The target is a CAP domain-containing protein from Favolaschia claudopus, possibly just one domain of it, and the binder is a 64-residue minibinder.

Target sequence: MPSAPSTVNGAYLDAHNEERSTLGVAPLQWNLTLARSASDWSSKCTNHHSNGTLGPLGENLAAGTGAFSVSDAVRYWNLERGTYDPINPQPSHWTQVVWKETTDSGCSVYACPAGVIFPGYGIAQYHVCEYWPAGNVLGTLRSVATCTADCDR

Starting binder: MTKFEKLFKERKKVVKKYGLNDDKVIWLSNKIDDDPESENVAFILRSPDGREFILTKKGLRELK

Predicted complex (target, then binder):
């Protein structure tokens, strides 16, 4: 039985590819090496980017208390779609999710102990997604599918 | 006072003024926008009828 719909790995991939499909962008493939890199990073519970220590990868991070699911993490990254300006594009979590030249992703979530990510708060779910080739390369932001159905410019 | 502490105080006012409930605190970051300061922190709040709101440094916004 395929475990994609019932697995954390499948949930990440499905959420990314749902968003990409709305823009006509090719789906990502799951990459186990990227997922291992994501797991190595998420388990550190340090809420900052790996900054190249995992290689030349794109990276999205999210942490949250309570029931902070895979679909929550991807949904919150995708909220930044609403601020994207195709005339003056700026990089965001969303532009990495939908970056058309990115072909592979691998993600992991780790339950960080209470107070580590958010002092004074409970356990935080720390989501890390790695992407290859990296998106959000300045000067190539047009590689994001840059128009909705209403854009004629 | 840090920007997180300012947002935490604003959260208390918003909760009282609008009758919202706390749900979760979240933090988002990516490689280009990464800032180790608390500027990427947000509170997720809910109304009694289940509508979801996000409170950031830019203010309170309903999520749809």
């Amino acid at each position: 039985m395929p475990s994609a719909p019932s697995t954390v790995n499948g949930a990440y991939l499905d959420a990314h590819n749902e968003e990409r499909s709305t823009l006509g962008v090719a789906p990502l493939q799951w990459n186990l090496t990227l997922a291992r890199s994501a797991s190595d990073w998420s388990s550190k519970c340090t809420n900052h980017h790996s900054n190249g220590t995992l290689g030349p990868l794109g990276e999205n991070l999210a942490a949250g208390t309570g029931a902070f699911s895979v679909s929550d993490a991807v949904r919150y990254w995708n909220l930044e779609r609403g601020t994207y300006d195709p005339i003056n594009p700026q990089p965001s979590h969303w532009t990495q999710v939908v970056w058309k030249e990115t072909t592979d992703s691998g993600c992991s979530v780790y339950a960080c102990p209470a107070g580590v990510i958010f002092p004074g708060y409970g356990i935080a779910q720390y989501h890390v997604c790695e992407y290859w080739p990296a998106g959000n390369v300045l000067g190539t932001l047009r590689s994001v599918a840059t128009c909705t159905a209403d854009c004629d410019r | 006072m840090t920007k997180f502490e300012k947002l935490f105080k604003e959260r208390k006012k918003v909760v009282k003024k609008y009758g919202l409930n706390d749900d979760k605190v979240i933090w988002l970051s990516n490689k280009i926008d990464d800032d180790p300061e608390s500027e990427n922190v947000a509170f997720i709040l809910r109304s009694p009828d289940g509508r979801e709101f996000i409170l950031t440094k830019k203010g309170l916004r309903e999520l749809k």

The site spans the target's strand from Gly58 to Thr65, a helical face bearing Tyr76, and neighbouring loops. All structures and binding effects here are computed, not measured. Each trial modifies the incumbent, the best binder so far.

Problem: What comes of aspartate in place of Asn30, tryptophan in place of Phe43 and glutamate in place of Leu63?

Solution: A large predicted loss, with no reliable pose. Asn30 had hydrogen-bonded through its backbone to target His49 and His93, and Leu63 had touched target Leu79, a greasy neighbour that may disfavour charge.

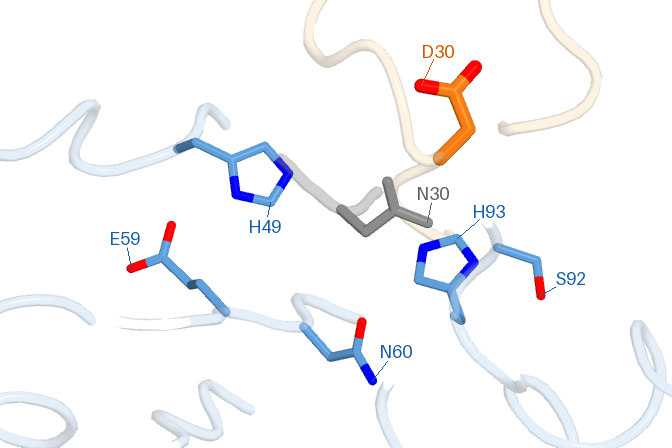
Aspartate in place of Asn30, overlaid on the earlier pose near target His49 and His93, with old side chain gray, new orange and target blue. Each close-up shows one of several predicted models, with close polar atoms joined by dashes; the description keeps to bonds found in a majority of the models.

Problem: What about tyrosine in place of Leu28, aspartate in place of Asn30 and valine in place of Leu63?

Solution: Predicted affinity falls, and the pose is uncertain. Leu28, on the binder's first strand, had rested against target Ala62 and Tyr76, where a ring may fit poorly.

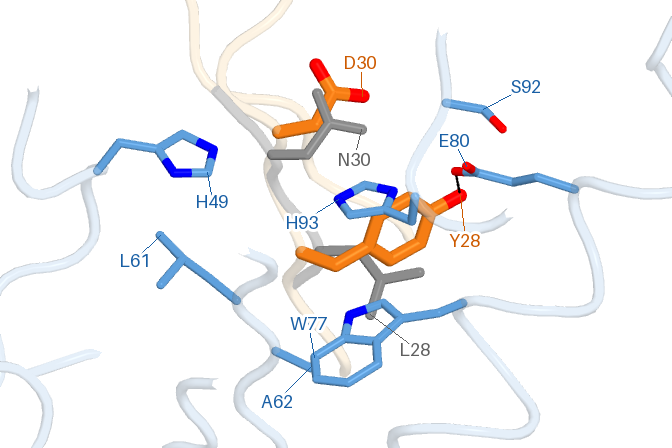
Tyrosine in place of Leu28 and aspartate in place of Asn30, near target Ala62 and His93.

Problem: How does the binder fare with arginine in place of Lys24, glutamate in place of Asp34 and phenylalanine in place of Leu63?

Solution: Computed binding goes down sharply. Lys24 had leaned on target Phe68, but without a dependable pose these loop replacements remain unexplained.

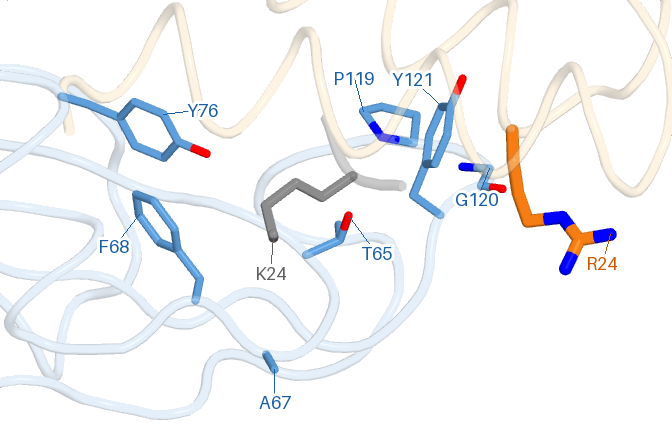
Arginine in place of Lys24, overlaid on the earlier pose near target Phe68.

Problem: What follows from valine in place of Ile26, threonine in place of Lys31 and lysine in place of Arg46?

Solution: A large predicted gain, making this the incumbent. Val26 still meets target Phe68 and Tyr76, while Lys46 only grazes Tyr76. Lys31 had bonded to target His49 and Leu57; Thr31 rests on His49 and forms backbone hydrogen bonds with target Glu59 and Asn136, plausibly extending the strand pairing. Binder Phe4 and Phe8 also settle onto target Phe118. No replacement earns sole credit.

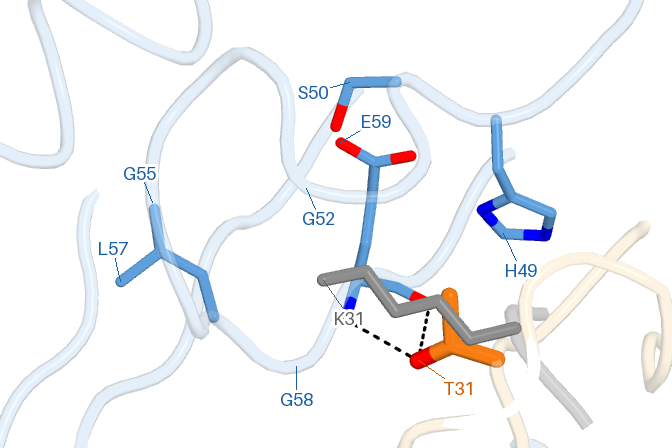
Threonine in place of Lys31, near target His49, Leu57 and Glu59.

Problem: What happens with alanine in place of Asp22, arginine in place of Leu28 and leucine in place of Phe43?

Solution: The trial is predicted to weaken binding greatly. Arg28 forms a salt bridge with target Glu80 but leaves target Ala62, and Ala22 cannot keep aspartate's hydrogen bond to target Tyr121. The new charge pair apparently fails to compensate.

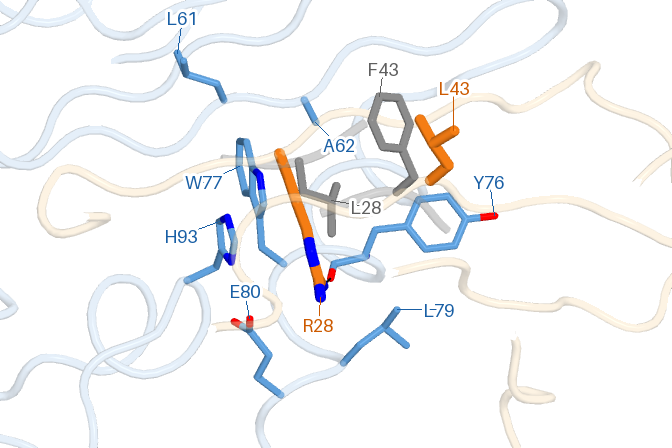
Arginine in place of Leu28 and leucine in place of Phe43, with target Ala62, Tyr76 and Glu80.

Problem: What of tyrosine in place of Phe4, glutamine in place of Asn30 and valine in place of Ile32?

Solution: Predicted affinity falls steeply, and no trustworthy pose emerges. Asn30 had hydrogen-bonded to target His93, an arrangement the longer glutamine might upset. Phe4 had covered target Phe118, and Ile32 target Pro91.

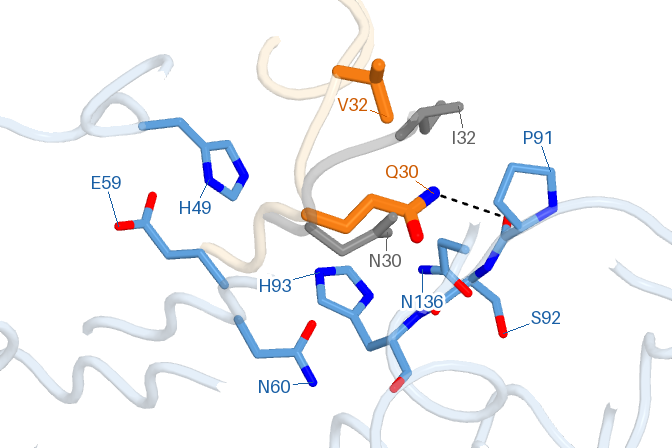
Glutamine in place of Asn30 and valine in place of Ile32, near target Pro91 and His93.

Problem: Where do threonine in place of Lys12, methionine in place of Trp27 and tyrosine in place of Ile54 lead?

Solution: To a predicted loss. Met27 keeps the backbone pairing with target Ala63 but loses tryptophan's contacts with target Asn47, Leu61 and Tyr126. Tyr54 gains a hydrogen bond to target Glu80, and position 12 stays outside the interface.

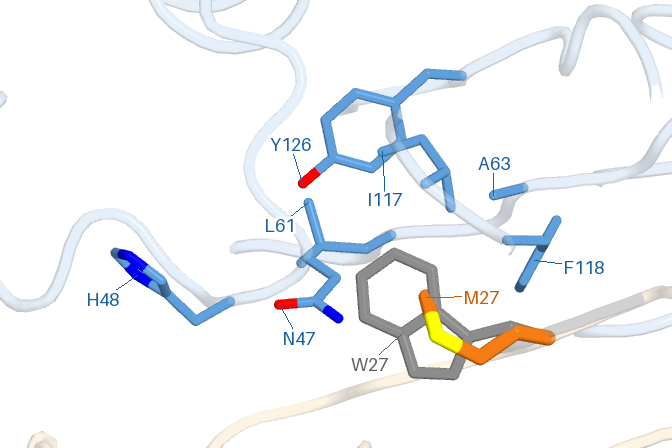
Methionine in place of Trp27, near target Leu61, Ala63 and Phe118.

Problem: What results from methionine in place of Lys24, isoleucine in place of Leu28 and lysine in place of Glu52?

Solution: Computed binding drops far, leaving the pose unresolved. Glu52 had formed a salt bridge with target Arg75, which lysine would probably repel, though the other replacements may contribute.

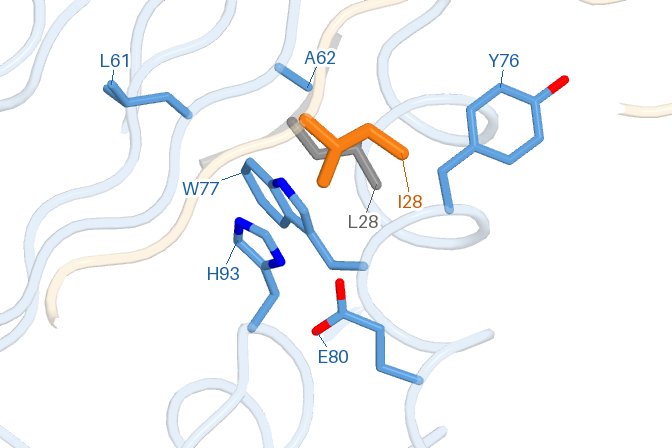
Isoleucine in place of Leu28, near target Ala62, Tyr76 and His93.

Problem: What do glycine in place of Phe4, histidine in place of Val26 and aspartate in place of Glu39 do?

Solution: They are predicted to weaken binding. His26 and Asp39 retain their predecessors' partners, but Gly4, in the binder's first helix, abandons target Asn47, Ile117 and Phe118. Uncovering that largely hydrophobic patch is a plausible cost.

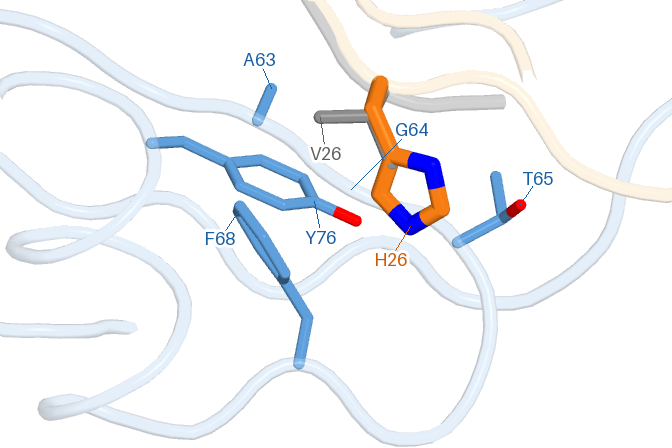
Histidine in place of Val26, near target Phe68 and Tyr76.

Problem: What about tryptophan in place of Lys12, leucine in place of Val25 and arginine in place of Val26?

Solution: A large predicted loss. Arg26 adds hydrogen bonds to the target backbone at Thr65 and Ala67, and Leu25 preserves valine's contacts. However, binder Asp22 loses target Tyr121, and binder Glu52 its hydrogen bond to target Tyr76, suggesting that the longer side chains disturb their surroundings.

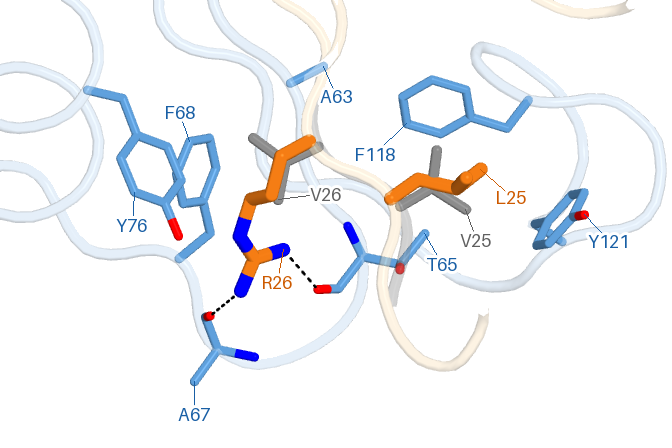
Leucine in place of Val25 and arginine in place of Val26, near target Thr65, Phe68 and Tyr76.

Problem: How do tyrosine in place of Phe4, tyrosine in place of Phe8 and lysine in place of Leu28 fare?

Solution: Predicted affinity falls markedly. Both tyrosines withdraw from target Phe118, perhaps because hydroxyls suit that nonpolar surface poorly. Lys28 pairs with target Glu80, but as with arginine, the salt bridge does not rescue the design.

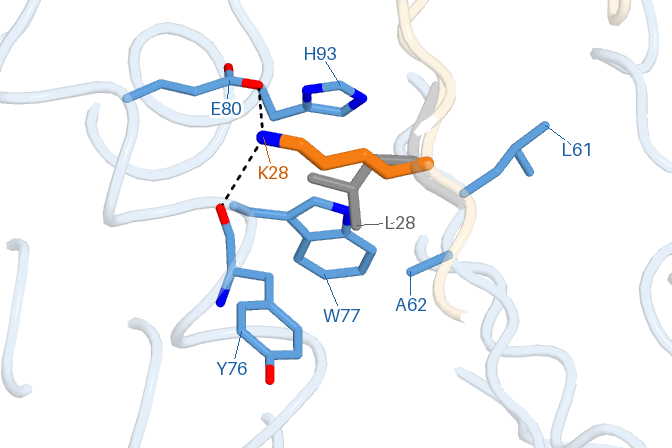
Lysine in place of Leu28, near target Tyr76 and Glu80.

Problem: What comes of methionine in place of Arg11, leucine in place of Val25 and alanine in place of Val26?

Solution: Computed binding goes down. Met11 loses arginine's hydrogen bond to target Tyr121. Leu25 and Ala26 keep their partners, yet binder Thr31 unpairs from target Glu59, hinting at a looser strand.

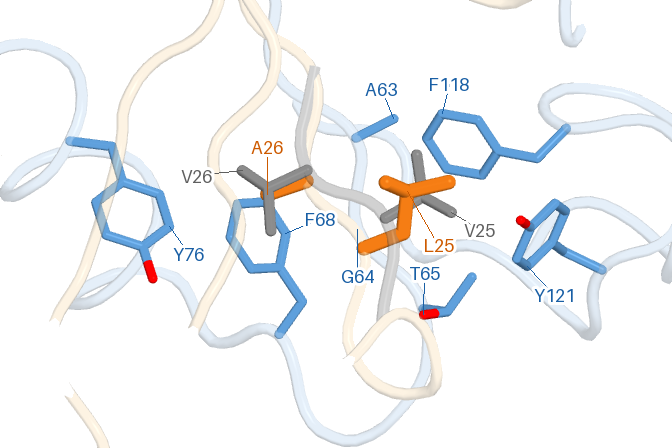
Leucine in place of Val25 and alanine in place of Val26, near target Thr65, Phe68 and Phe118.

Problem: What happens with phenylalanine in place of Trp27, tyrosine in place of Asp33 and glutamine in place of Ile54?

Solution: Predicted affinity rises, and this becomes the incumbent. Tyr33 keeps aspartate's backbone pairing with target Asn136 and adds packing against target Pro56, Ala134 and Val137, while binder Asp34 now engages target Val137 and Leu138. Phe27 sheds contacts and Gln54 bonds to target Glu80, much as Met27 and Tyr54 did, so the loop is a plausible, unproven source of the gain.

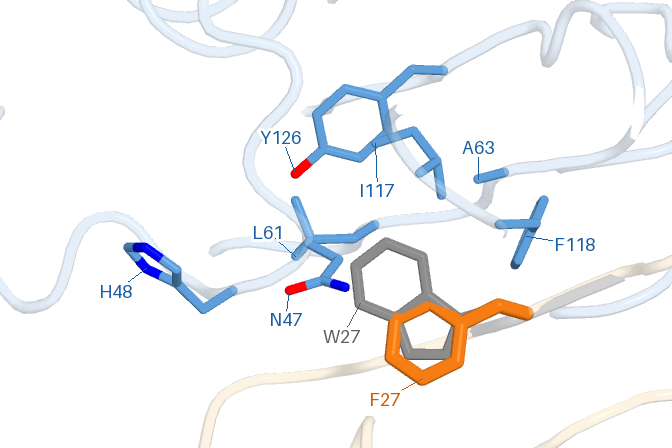
Phenylalanine in place of Trp27, near target Ala63 and Phe118.

Problem: What of asparagine in place of Ser38, serine in place of Ala42 and tyrosine in place of Phe53?

Solution: A predicted gain, and all three are carried forward. Ser42 just brushes target Glu80 and the others make no lasting contact, so the interface offers no clear explanation.

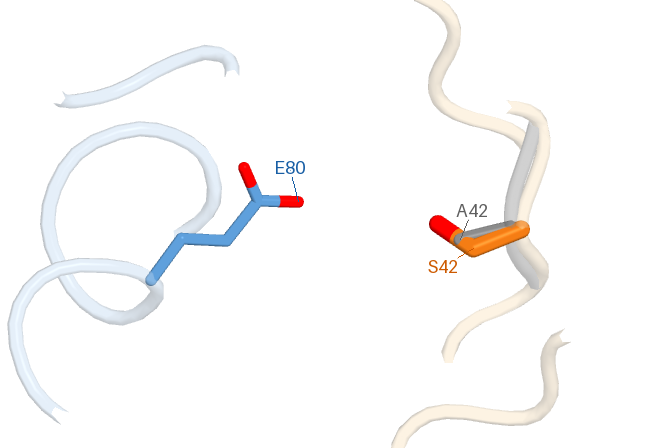
Serine in place of Ala42, near target Glu80.

Problem: What follows from histidine in place of Val25, tryptophan in place of Leu28 and tryptophan in place of Asp34?

Solution: Computed binding goes down heavily. Trp28 takes over the pairing with target Ala63 from binder Phe27, His25 loses its bonds to target Thr65, and binder Ser29 leaves target Leu61. The strand seems to have slipped out of register.

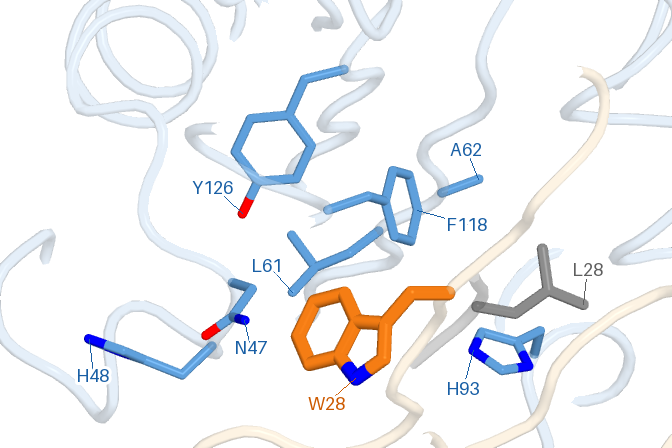
Tryptophan in place of Leu28, near target Asn47, Leu61 and Phe118.

Problem: What about isoleucine in place of Val25, asparagine in place of Ser29 and glutamate in place of Asp34?

Solution: These are predicted to weaken binding substantially. Ile25 and Asn29 retain their partners, but Glu34 lets go of target Val137 and Leu138, and binder Thr31 loses its backbone pairing with target Glu59.

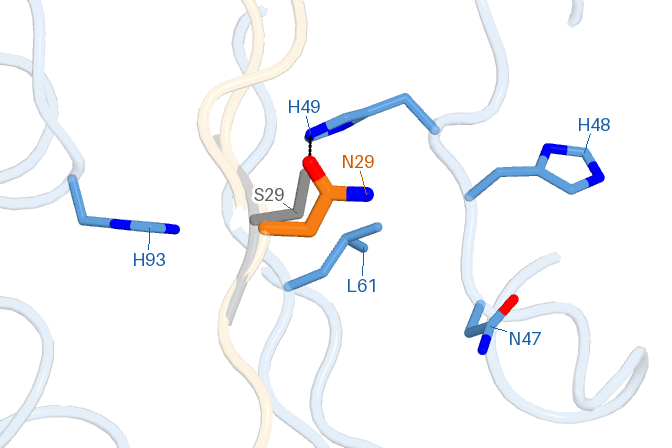
Asparagine in place of Ser29, near target His49, Leu61 and His93.

Problem: Where do asparagine in place of Asp22, leucine in place of Val25 and glutamate in place of Asp34 lead?

Solution: To a large predicted loss. Asn22 still hydrogen-bonds to target Tyr121, but Glu34 again disengages. As in the previous trial, binder Phe8 leaves target Phe118, possibly crowded by the larger residue at 25.

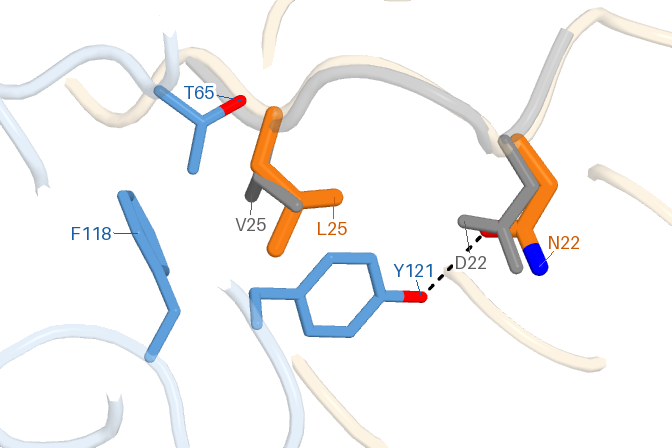
Leucine in place of Val25 and asparagine in place of Asp22, near target Phe118 and Tyr121.

The best design combines the replacements at 26, 31 and 46, at 27, 33 and 54, and at 38, 42 and 53. It has a confidently modelled interface and a large predicted gain over the start.

Final binder: MTKFEKLFKERKKVVKKYGLNDDKVVFLSNTIYDDPENENVSFILKSPDGREYQLTKKGLRELK

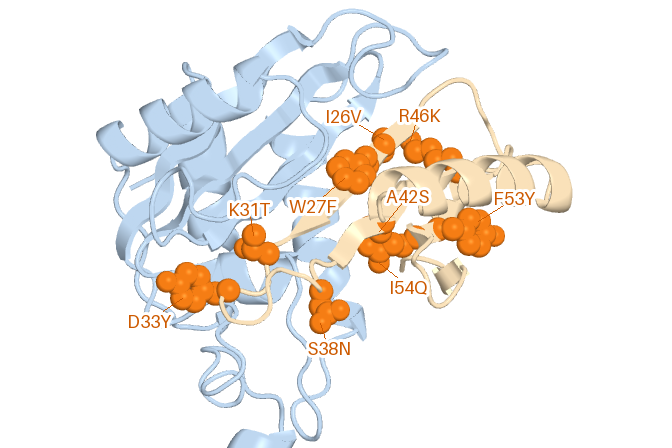
The final complex, target pale blue and binder pale orange, with side chains that differ from the start as orange spheres.

The predictions favor a binder whose residues 25 to 31 pair with the target's strand from Thr65 to Glu59, with valines at 25 and 26, an aromatic at 27, leucine at 28, and serine, asparagine and threonine at 29 to 31. Around this core, they favor binder phenylalanines at 4 and 8 over target Phe118, hydrogen-bonding side chains at 11 and 22 for target Tyr121, tyrosine and aspartate at 33 and 34 against the target's Asn136 loop, glutamate at 52 facing target Arg75, and leucine at 63 beside target Leu79. They discourage bulk at 25, charge or rings at 28, hydroxyls at 4 and 8, and lengthening Asp34, although every such replacement was tested alongside others.